Our target is a DUF4251 domain-containing protein from Weeksellaceae, and the sequence shown may be only one domain of it. Every structure and every binding effect here is computed, and only experiments could confirm them.

The target sequence: MNYFKHLFSLLFIFVAFNLFGQDFHTANIKVDYEQETGTLNISARTFTPHLEKAVGSDVGNKSGFENKLKAYVNDNVDVKINGKSLGTSYYGYQVNDKSTRIFFKYENISDINSIEVKASLLTDIFTDQQNIVTFDIKNKKNTIVLTNKNTVAKMSL

The binder is a minibinder of 86 residues. The starting sequence: MSEEPLYTIEADFLDDDGEVEETLYLTIIVVEYNGKPGLLYVDPNDDEDGKIMFTVPSESADPTKEDVVKKLKEKIGKPVTFKFLN

Backbone model:
Amino acid sequence: MNYFKHLFSLLFIFVAFNLFGQDFHTANIKVDYEQETGTLNISARTFTPHLEKAVGSDVGNKSGFENKLKAYVNDNVDVKINGKSLGTSYYGYQVNDKSTRIFFKYENISDINSIEVKASLLTDIFTDQQNIVTFDIKNKKNTIVLTNKNTVAKMSL
Amino acid sequence: MSEEPLYTIEADFLDDDGEVEETLYLTIIVVEYNGKPGLLYVDPNDDEDGKIMFTVPSESADPTKEDVVKKLKEKIGKPVTFKFLN
Repeated sequence: MNYFKHLFSLLFIFVAFNLFGQDFHTANIKVDYEQETGTLNISARTFTPHLEKAVGSDVGNKSGFENKLKAYVNDNVDVKINGKSLGTSYYGYQVNDKSTRIFFKYENISDINSIEVKASLLTDIFTDQQNIVTFDIKNKKNTIVLTNKNTVAKMSL
Repeated sequence: MSEEPLYTIEADFLDDDGEVEETLYLTIIVVEYNGKPGLLYVDPNDDEDGKIMFTVPSESADPTKEDVVKKLKEKIGKPVTFKFLN
């Protein structure tokens, strides 16, 4: 049997594992407040190929990628706490096999009575992008889905 | 402001011969979506916060089991059987 037949067989198996090749345009954004230290942590999990497309750089181009990533998230992520805009506090990123996490850290947050997270990541490349924001603050959890029509998630405490 | 799973389902995805090709366990949560209810479908067995996560609009904050299955079938678009675990 020639290698084309074996290649097609492998492709079918791979597509089945990925629910017949369905490409979900989603990102998971977790917002976690460490009250004891006054630290707000945000992590955004993206699919690496989607992020590379939006940033315009391959993750293998390490410093070049990170410089473009910083510019990209500065335009697409913002935090307001107790009515005060804190901007984009980029902390780093980590590439895993098929996903890339982006970290944001805000320090000296003595308390949170209200929080607003702007997250418009990937809405510039996918009209159906869903940015799923989960707040976990002071023992309260809330999940809000953001789209290109509504890019700000809000929580009152 | 706490969120609880509305339903948990075992979804068996079928191949062309009607045999189970893949089994997923999905948790369904009602969330806010454009100021209205939405159904969030999550695979809690993802190693990083859910392997499958997507949302569809809902007319109700208390959808029926039939509504949940219908919307999932429409989104996935392939043969699947379901078992509710709650």

Where does the binder sit? One part of the site is a greasy helical stretch of the target, with Phe12, Ile13, Phe17, Leu19 and Phe20, and Phe24 in the loop after it. Beside it lie strands offering backbone for pairing, around Thr26, Gln130 and Thr143 to Val145, and basic side chains: Lys30, Arg45 and Arg101. In the starting model, the binder's Ile52 and Phe54 meet Phe24, its acidic loop (Asp46, Glu48, Asp49) faces the basic residues, and Glu32 pairs with Val145 through the backbone. This is our first working design.

Problem: The first mutant is p.Pro44Glu/p.Ile76Ala. Pro44, in a loop, has no steady target contact; Ile76, in the loop after the binder's helix, rests against Phe24. Does the double replacement leave predicted binding unchanged?

Solution: No, predicted binding goes up, and this mutant becomes the working design. Glu44 still touches nothing steadily, while Ala76 now meets Phe20. The whole pose shifts: Phe13 reaches Phe20, and Glu48 forms a salt bridge with Lys30. Perhaps the smaller side chain at 76 lets the binder settle differently, but the two replacements are not separated.

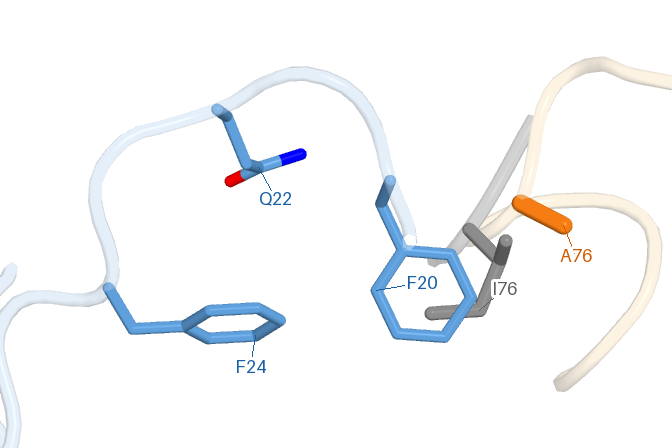
Close-up of p.Ile76Ala, with the old side chain in gray, the new one in orange, and the target's Phe20, Gln22 and Phe24 in blue. Throughout, dashed lines are the polar contacts of just the one model drawn; the description keeps to bonds found in a majority of the models.

Problem: Next, p.Val31Leu/p.Lys75Asp. Val31, on a strand, contacts Thr143; Lys75, on the helix, lies along Phe20. Is the interaction with the target likely to be reinforced?

Solution: No, it is likely undermined, and by a large margin. The working design stands. The model finds no trustworthy placement, so there are no new contacts to read. One plausible factor is that a short, charged aspartate suits the aromatic Phe20 poorly.

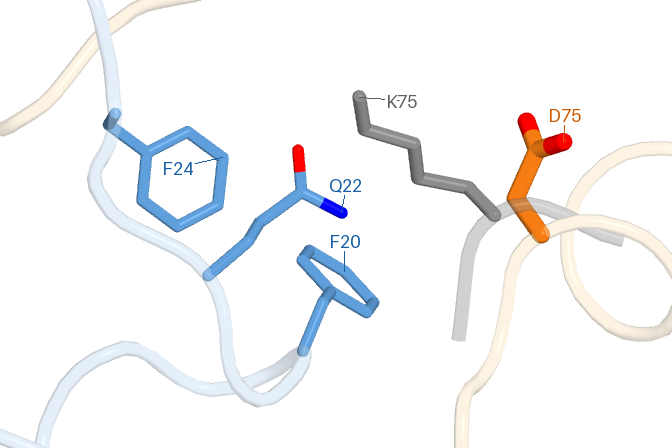
Close-up of p.Lys75Asp, the variant laid onto the earlier design's pose, near the target's Phe20, Gln22 and Phe24.

Problem: Now p.Glu3Leu/p.Phe54Arg/p.Ala76Leu. Glu3 sits against Asn142 and Thr143 and hydrogen-bonds to Thr143; Phe54, on a strand, lies against Phe20 and Phe24; Ala76 meets Phe20. Does predicted binding survive intact?

Solution: No, it weakens greatly in the prediction, and the working design is kept. Again the model offers no reliable pose. Placing a charged arginine among phenylalanines is a likely contributor, though three replacements came together.

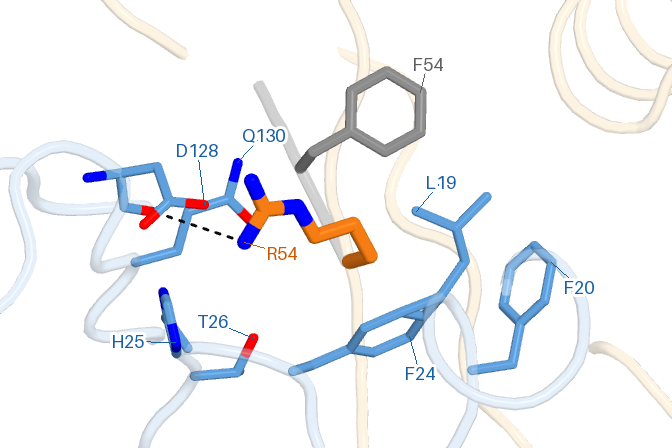
Close-up of p.Phe54Arg, with Phe20, Phe24 and neighboring target residues.

Problem: Consider p.Ile29Lys/p.Asp43Ile/p.Leu72Ile. Ile29 and Asp43, both on strands, have no steady contact; Leu72, on the helix, touches Phe20. Which direction does predicted binding move?

Solution: Upward, so this mutant is the new working design. Ile43 now nestles against Phe12 and Phe20, Lys29 only grazes Thr143, and Ile72 loses its steady contact. Nearby, Leu24 and Asn45 reach Phe12, and Glu22 reaches Val15. Asp49 gives up its hydrogen bonds to the backbones of Asp97 and Lys98. A greasy side chain probably suits the two phenylalanines better than aspartate, but the gain belongs to the set.

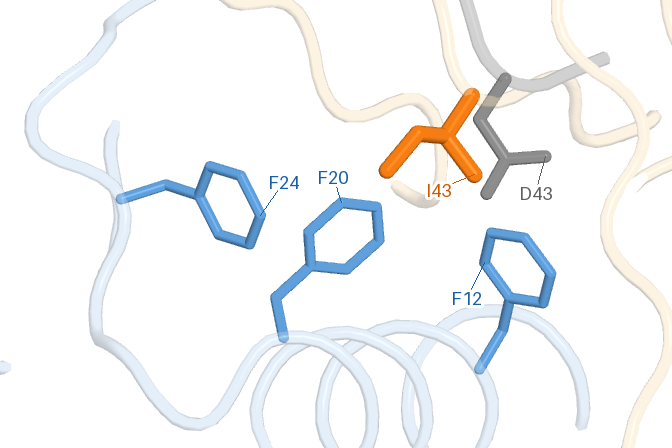
Close-up of p.Asp43Ile, with the target's Phe12, Phe20 and Phe24.

Problem: Take p.Val31Tyr/p.Leu40Phe. Val31 contacts Thr143, and Leu40, on a neighboring strand, covers Ile132. Tell me plainly whether the pair helps or harms predicted binding.

Solution: It harms it, severely, and the working design is unchanged. No dependable pose emerges. Both newcomers are larger aromatics, and the space here may not hold them.

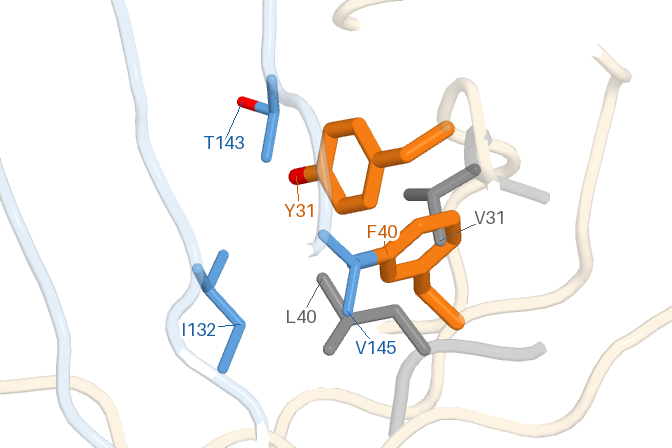
Close-up of p.Val31Tyr/p.Leu40Phe, with the target's Ile132, Thr143 and Val145.

Problem: Now p.Glu22Asp/p.Asp47Gln/p.Lys78Leu. Glu22 lies against Val15 and Leu19; Asp47, in the acidic loop, sits by Lys5 and Ser9 and hydrogen-bonds to His6 and Ser9; Lys78 rests on Leu19. Does this mutant leave predicted binding unchanged?

Solution: No, predicted binding goes down, far down, and we keep the working design. None of the three new side chains holds a steady contact. Leu24 also leaves Phe12, and Asp49 loses hydrogen bonds to Asn96 and Ser99. Glutamine lacks the negative charge that aspartate offers Lys5, which may be part of the loss.

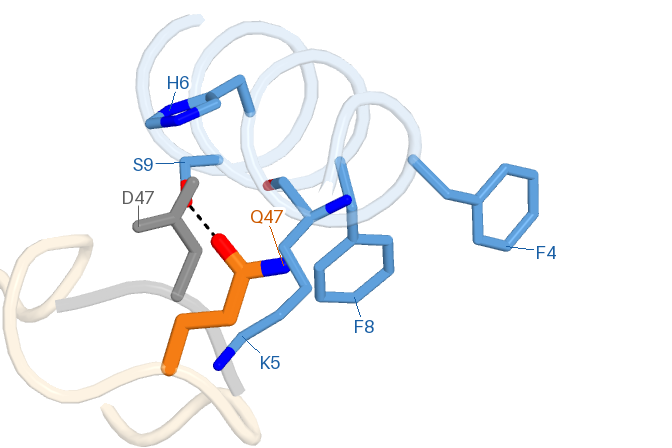
Close-up of p.Asp47Gln, with Lys5, His6, Ser9 and nearby target residues.

Problem: What about p.Phe13Ala/p.Glu48Met? Phe13, on the first strand, presses on Leu19 and Phe20; Glu48 lightly meets Lys30, Arg45 and Arg101. Is the interaction likely to be reinforced?

Solution: No, it is likely undermined, again by a large margin, and the working design stays. Neither Ala13 nor Met48 finds a steady contact. The pose shifts, and Glu22 lets go of Leu19 and Ile43 of Phe12. Alanine is probably too small to replace the phenylalanine's greasy surface, though Met48 could share the blame.

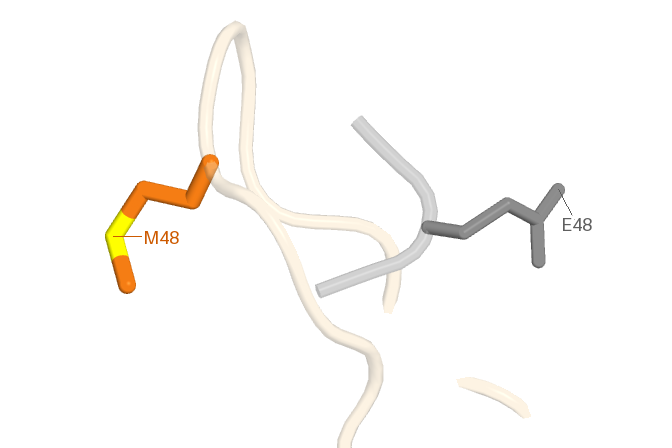
Close-up of p.Glu48Met, the old binder laid onto the new pose, with no target residue close enough to be drawn.

Problem: Next comes p.Asp67Glu/p.Glu74Ala. Both old residues lie on the binder's helix, and neither has a steady target contact. Does predicted binding survive intact?

Solution: Yes, and it improves, so this mutant becomes the working design. Glu67 and Ala74 touch nothing steadily either. Elsewhere Phe54 and Ile72 now meet Phe20, while Asp47 loses its hydrogen bond to His6. The replaced residues' own contacts do not explain the gain.

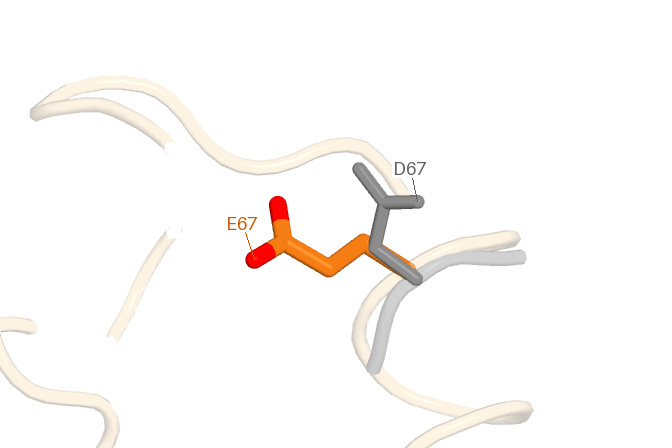
Close-up of p.Asp67Glu, with no target residue close enough to be drawn.

Problem: Try p.Leu24Tyr/p.Leu40Glu/p.Asp46Ala. Leu24 lies against Phe12 and Leu19, Leu40 against Ile132, and Asp46 just reaches Lys5. Which direction does predicted binding move?

Solution: Downward, and steeply; the working design holds. The model cannot place this binder with confidence. A charged glutamate facing greasy Ile132 is one likely cost, not separable from the others.

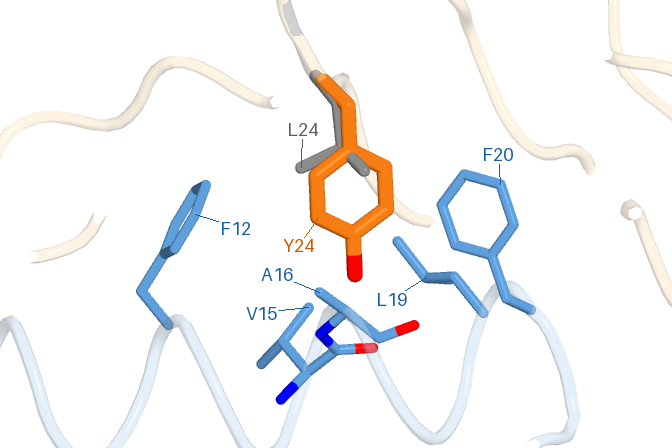
Close-up of p.Leu24Tyr, the variant laid onto the earlier design's pose, near the target's Phe12, Leu19 and Phe20.

Problem: Here is p.Phe13Met/p.Ile52Phe. Phe13 touches Leu19 and Phe20; Ile52, on a strand, touches Ile13, Phe17 and Phe24. Tell me plainly whether this helps or harms predicted binding.

Solution: It harms it, by a large margin, and the working design remains. Met13 meets Val15 and Leu19 but no longer Phe20. Phe52 keeps Phe17 and gains Ala16, Phe20 and Phe47, yet loses Ile13 and Phe24. Lys29 also drops its hydrogen bond to Thr143. Methionine is not aromatic, which may matter beside Phe20, but the contacts only partly explain so large a fall.

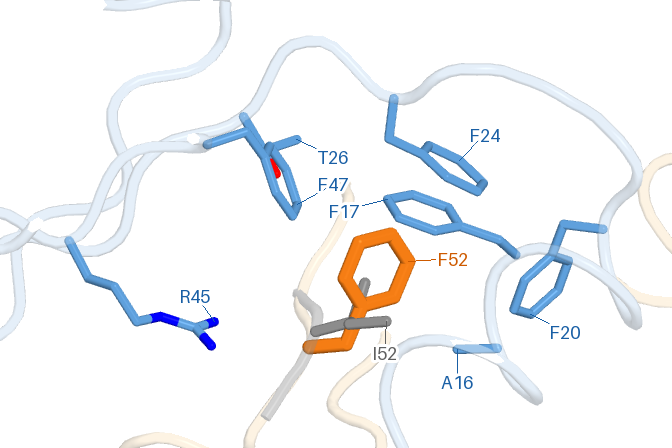
Close-up of p.Ile52Phe, with Phe17, Phe20, Phe24, Phe47 and nearby target residues.

Problem: Now p.Glu3Gln/p.Glu32Pro/p.Ala76Glu. Glu3 lies along Lys141, Glu32 pairs backbone to backbone with Val145, and Ala76 lightly meets Leu19 and Phe20. Does this leave predicted binding unchanged?

Solution: No, predicted binding goes down sharply, and the working design is retained. Gln3 actually gains hydrogen bonds, to Asn142 and to the backbone of Thr143. Pro32, however, only brushes Val145, and Glu76 has no steady contact. The pose shifts, and Asp49 loses Asn96. Proline generally disturbs strand pairing, so it is a likely culprit, though not an isolated one.

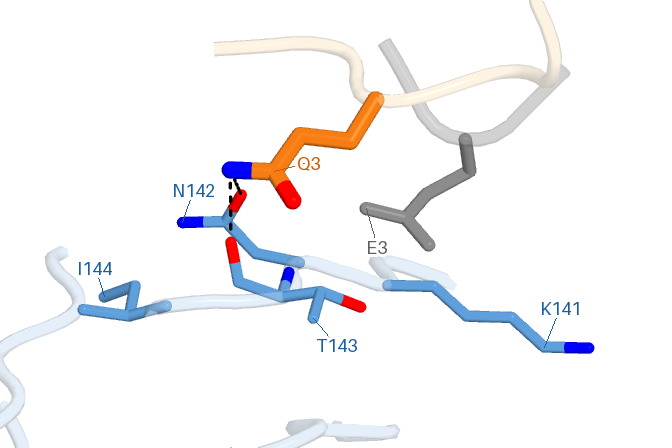
Close-up of p.Glu3Gln, with the target's Lys141, Asn142, Thr143 and Ile144.

Problem: Look at p.Asn45Phe/p.Glu48Tyr/p.Lys75Thr. Asn45 touches Phe12; Glu48 makes a salt bridge with Lys30; Lys75 lies on Phe20, its backbone hydrogen-bonded to Gln22. Is the interaction likely to be reinforced?

Solution: No, it is likely undermined, heavily, and the working design persists. Phe45 still meets Phe12 and Thr75 still meets Phe20, but the bond to Gln22 is gone, and Tyr48 only skims Asn96. Leu24 and Ile43 both leave Phe12. Uncharged tyrosine cannot replace the salt bridge to Lys30, which probably costs something.

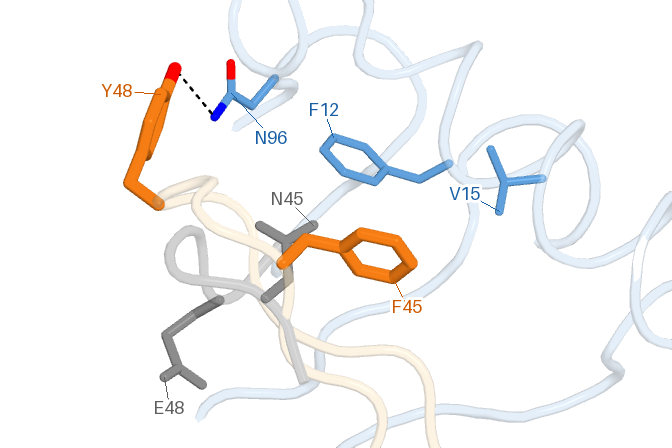
Close-up of p.Asn45Phe/p.Glu48Tyr, the old binder laid onto the new pose, with the target's Phe12, Val15 and Asn96.

Problem: Then p.Ile43Thr/p.Phe54Ser/p.Ala76Ser. Ile43 lies against Phe12 and Phe20, Phe54 against Phe20 and Phe24, and Ala76 lightly against Leu19 and Phe20. Does predicted binding survive intact?

Solution: No, it weakens greatly in the prediction, and the working design stands. Thr43 merely grazes Phe20, Ser54 keeps only Phe24, and Ser76 behaves like the alanine. Leu24 also leaves Phe12. Smaller, more polar side chains at 43 and 54 likely give the phenylalanines too little greasy surface.

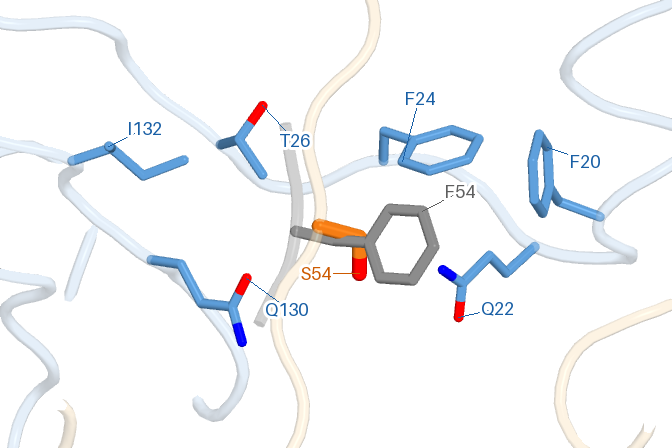
Close-up of p.Phe54Ser, with Phe20, Phe24 and neighboring target residues.

Problem: Consider p.Val31Ile/p.Ala76Glu. Val31 contacts Thr143, and Ala76 has its light touch on Leu19 and Phe20. Which direction does predicted binding move?

Solution: Nowhere; it stays about flat, and this mutant is not carried forward. Ile31 lightly meets Val145 instead, and Glu76 has no steady contact. Leu24 gains Phe20 and Ile43 gains Phe24, while Glu32 loses its backbone pairing with Val145 and Tyr33 its hydrogen bond to Gln130. Gains and losses may roughly cancel.

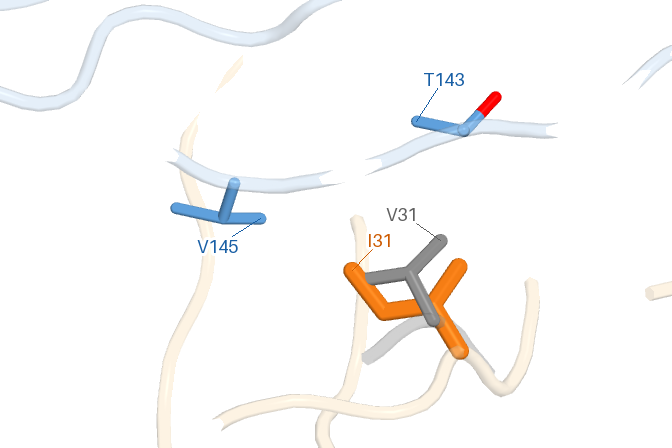
Close-up of p.Val31Ile, with the target's Thr143 and Val145.

Problem: Take p.Phe13Tyr/p.Val30Pro/p.Ala76Ser. Phe13 touches Leu19 and Phe20, Val30 sits mid-strand without steady contact, and Ala76 lightly meets the same two target residues as Phe13. Tell me plainly whether this helps or harms predicted binding.

Solution: It harms it, badly, and the working design is not replaced. Tyr13 keeps Leu19 but loses Phe20, Pro30 touches nothing steadily, and Ser76 matches the alanine. Lys29 loses Thr143, and Asp49 its backbone bond to Ser99. A proline within a strand is a plausible cause, but the tyrosine's added polarity may contribute.

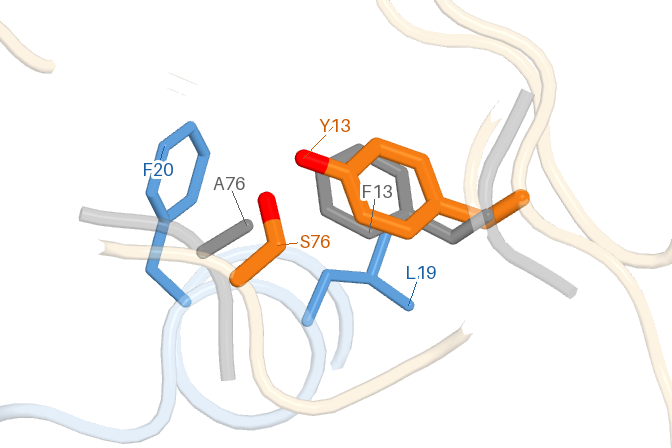
Close-up of p.Phe13Tyr/p.Ala76Ser, with the target's Leu19 and Phe20.

The overall best is therefore the p.Asp67Glu/p.Glu74Ala mutant, which also carries the replacements from the two earlier improvements. It is predicted to bind far better than the starting design.

The final sequence: MSEEPLYTIEADFLDDDGEVEETLYLTIKVVEYNGKPGLLYVIENDDEDGKIMFTVPSESADPTKEEVVKKIKAKAGKPVTFKFLN

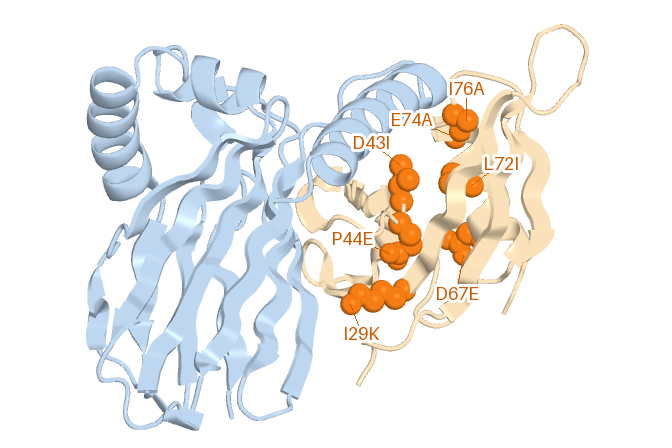
The whole final complex, with the target in pale blue, the binder in pale orange, and the side chains that differ from the start as orange spheres.

So what does this target want from a binder? The predictions favor greasy side chains against its phenylalanine-rich helix: Phe13, Leu24, Ile43, Ile52 and Phe54. At 13, alanine, methionine and tyrosine all appear in much weaker mutants; at 54, so do arginine and serine. Near the strands, they favor Leu40 against Ile132 and a compact valine at 31, where isoleucine is tolerated but leucine and tyrosine appear in failures.

They also favor keeping the acidic loop: Asp47 near Ser9, Glu48 opposite Lys30, and Asp49 opposite Arg101. Glu3, Glu22 and Lys75 look worth keeping too, and alanine serves well at 76. What should we avoid? Charge facing the greasy patches, loss of charge in the acidic loop, and proline at 30 or 32, where strand pairing matters. Nearly all these replacements were tested in company, so treat each lesson as a strong hint, not an isolated effect.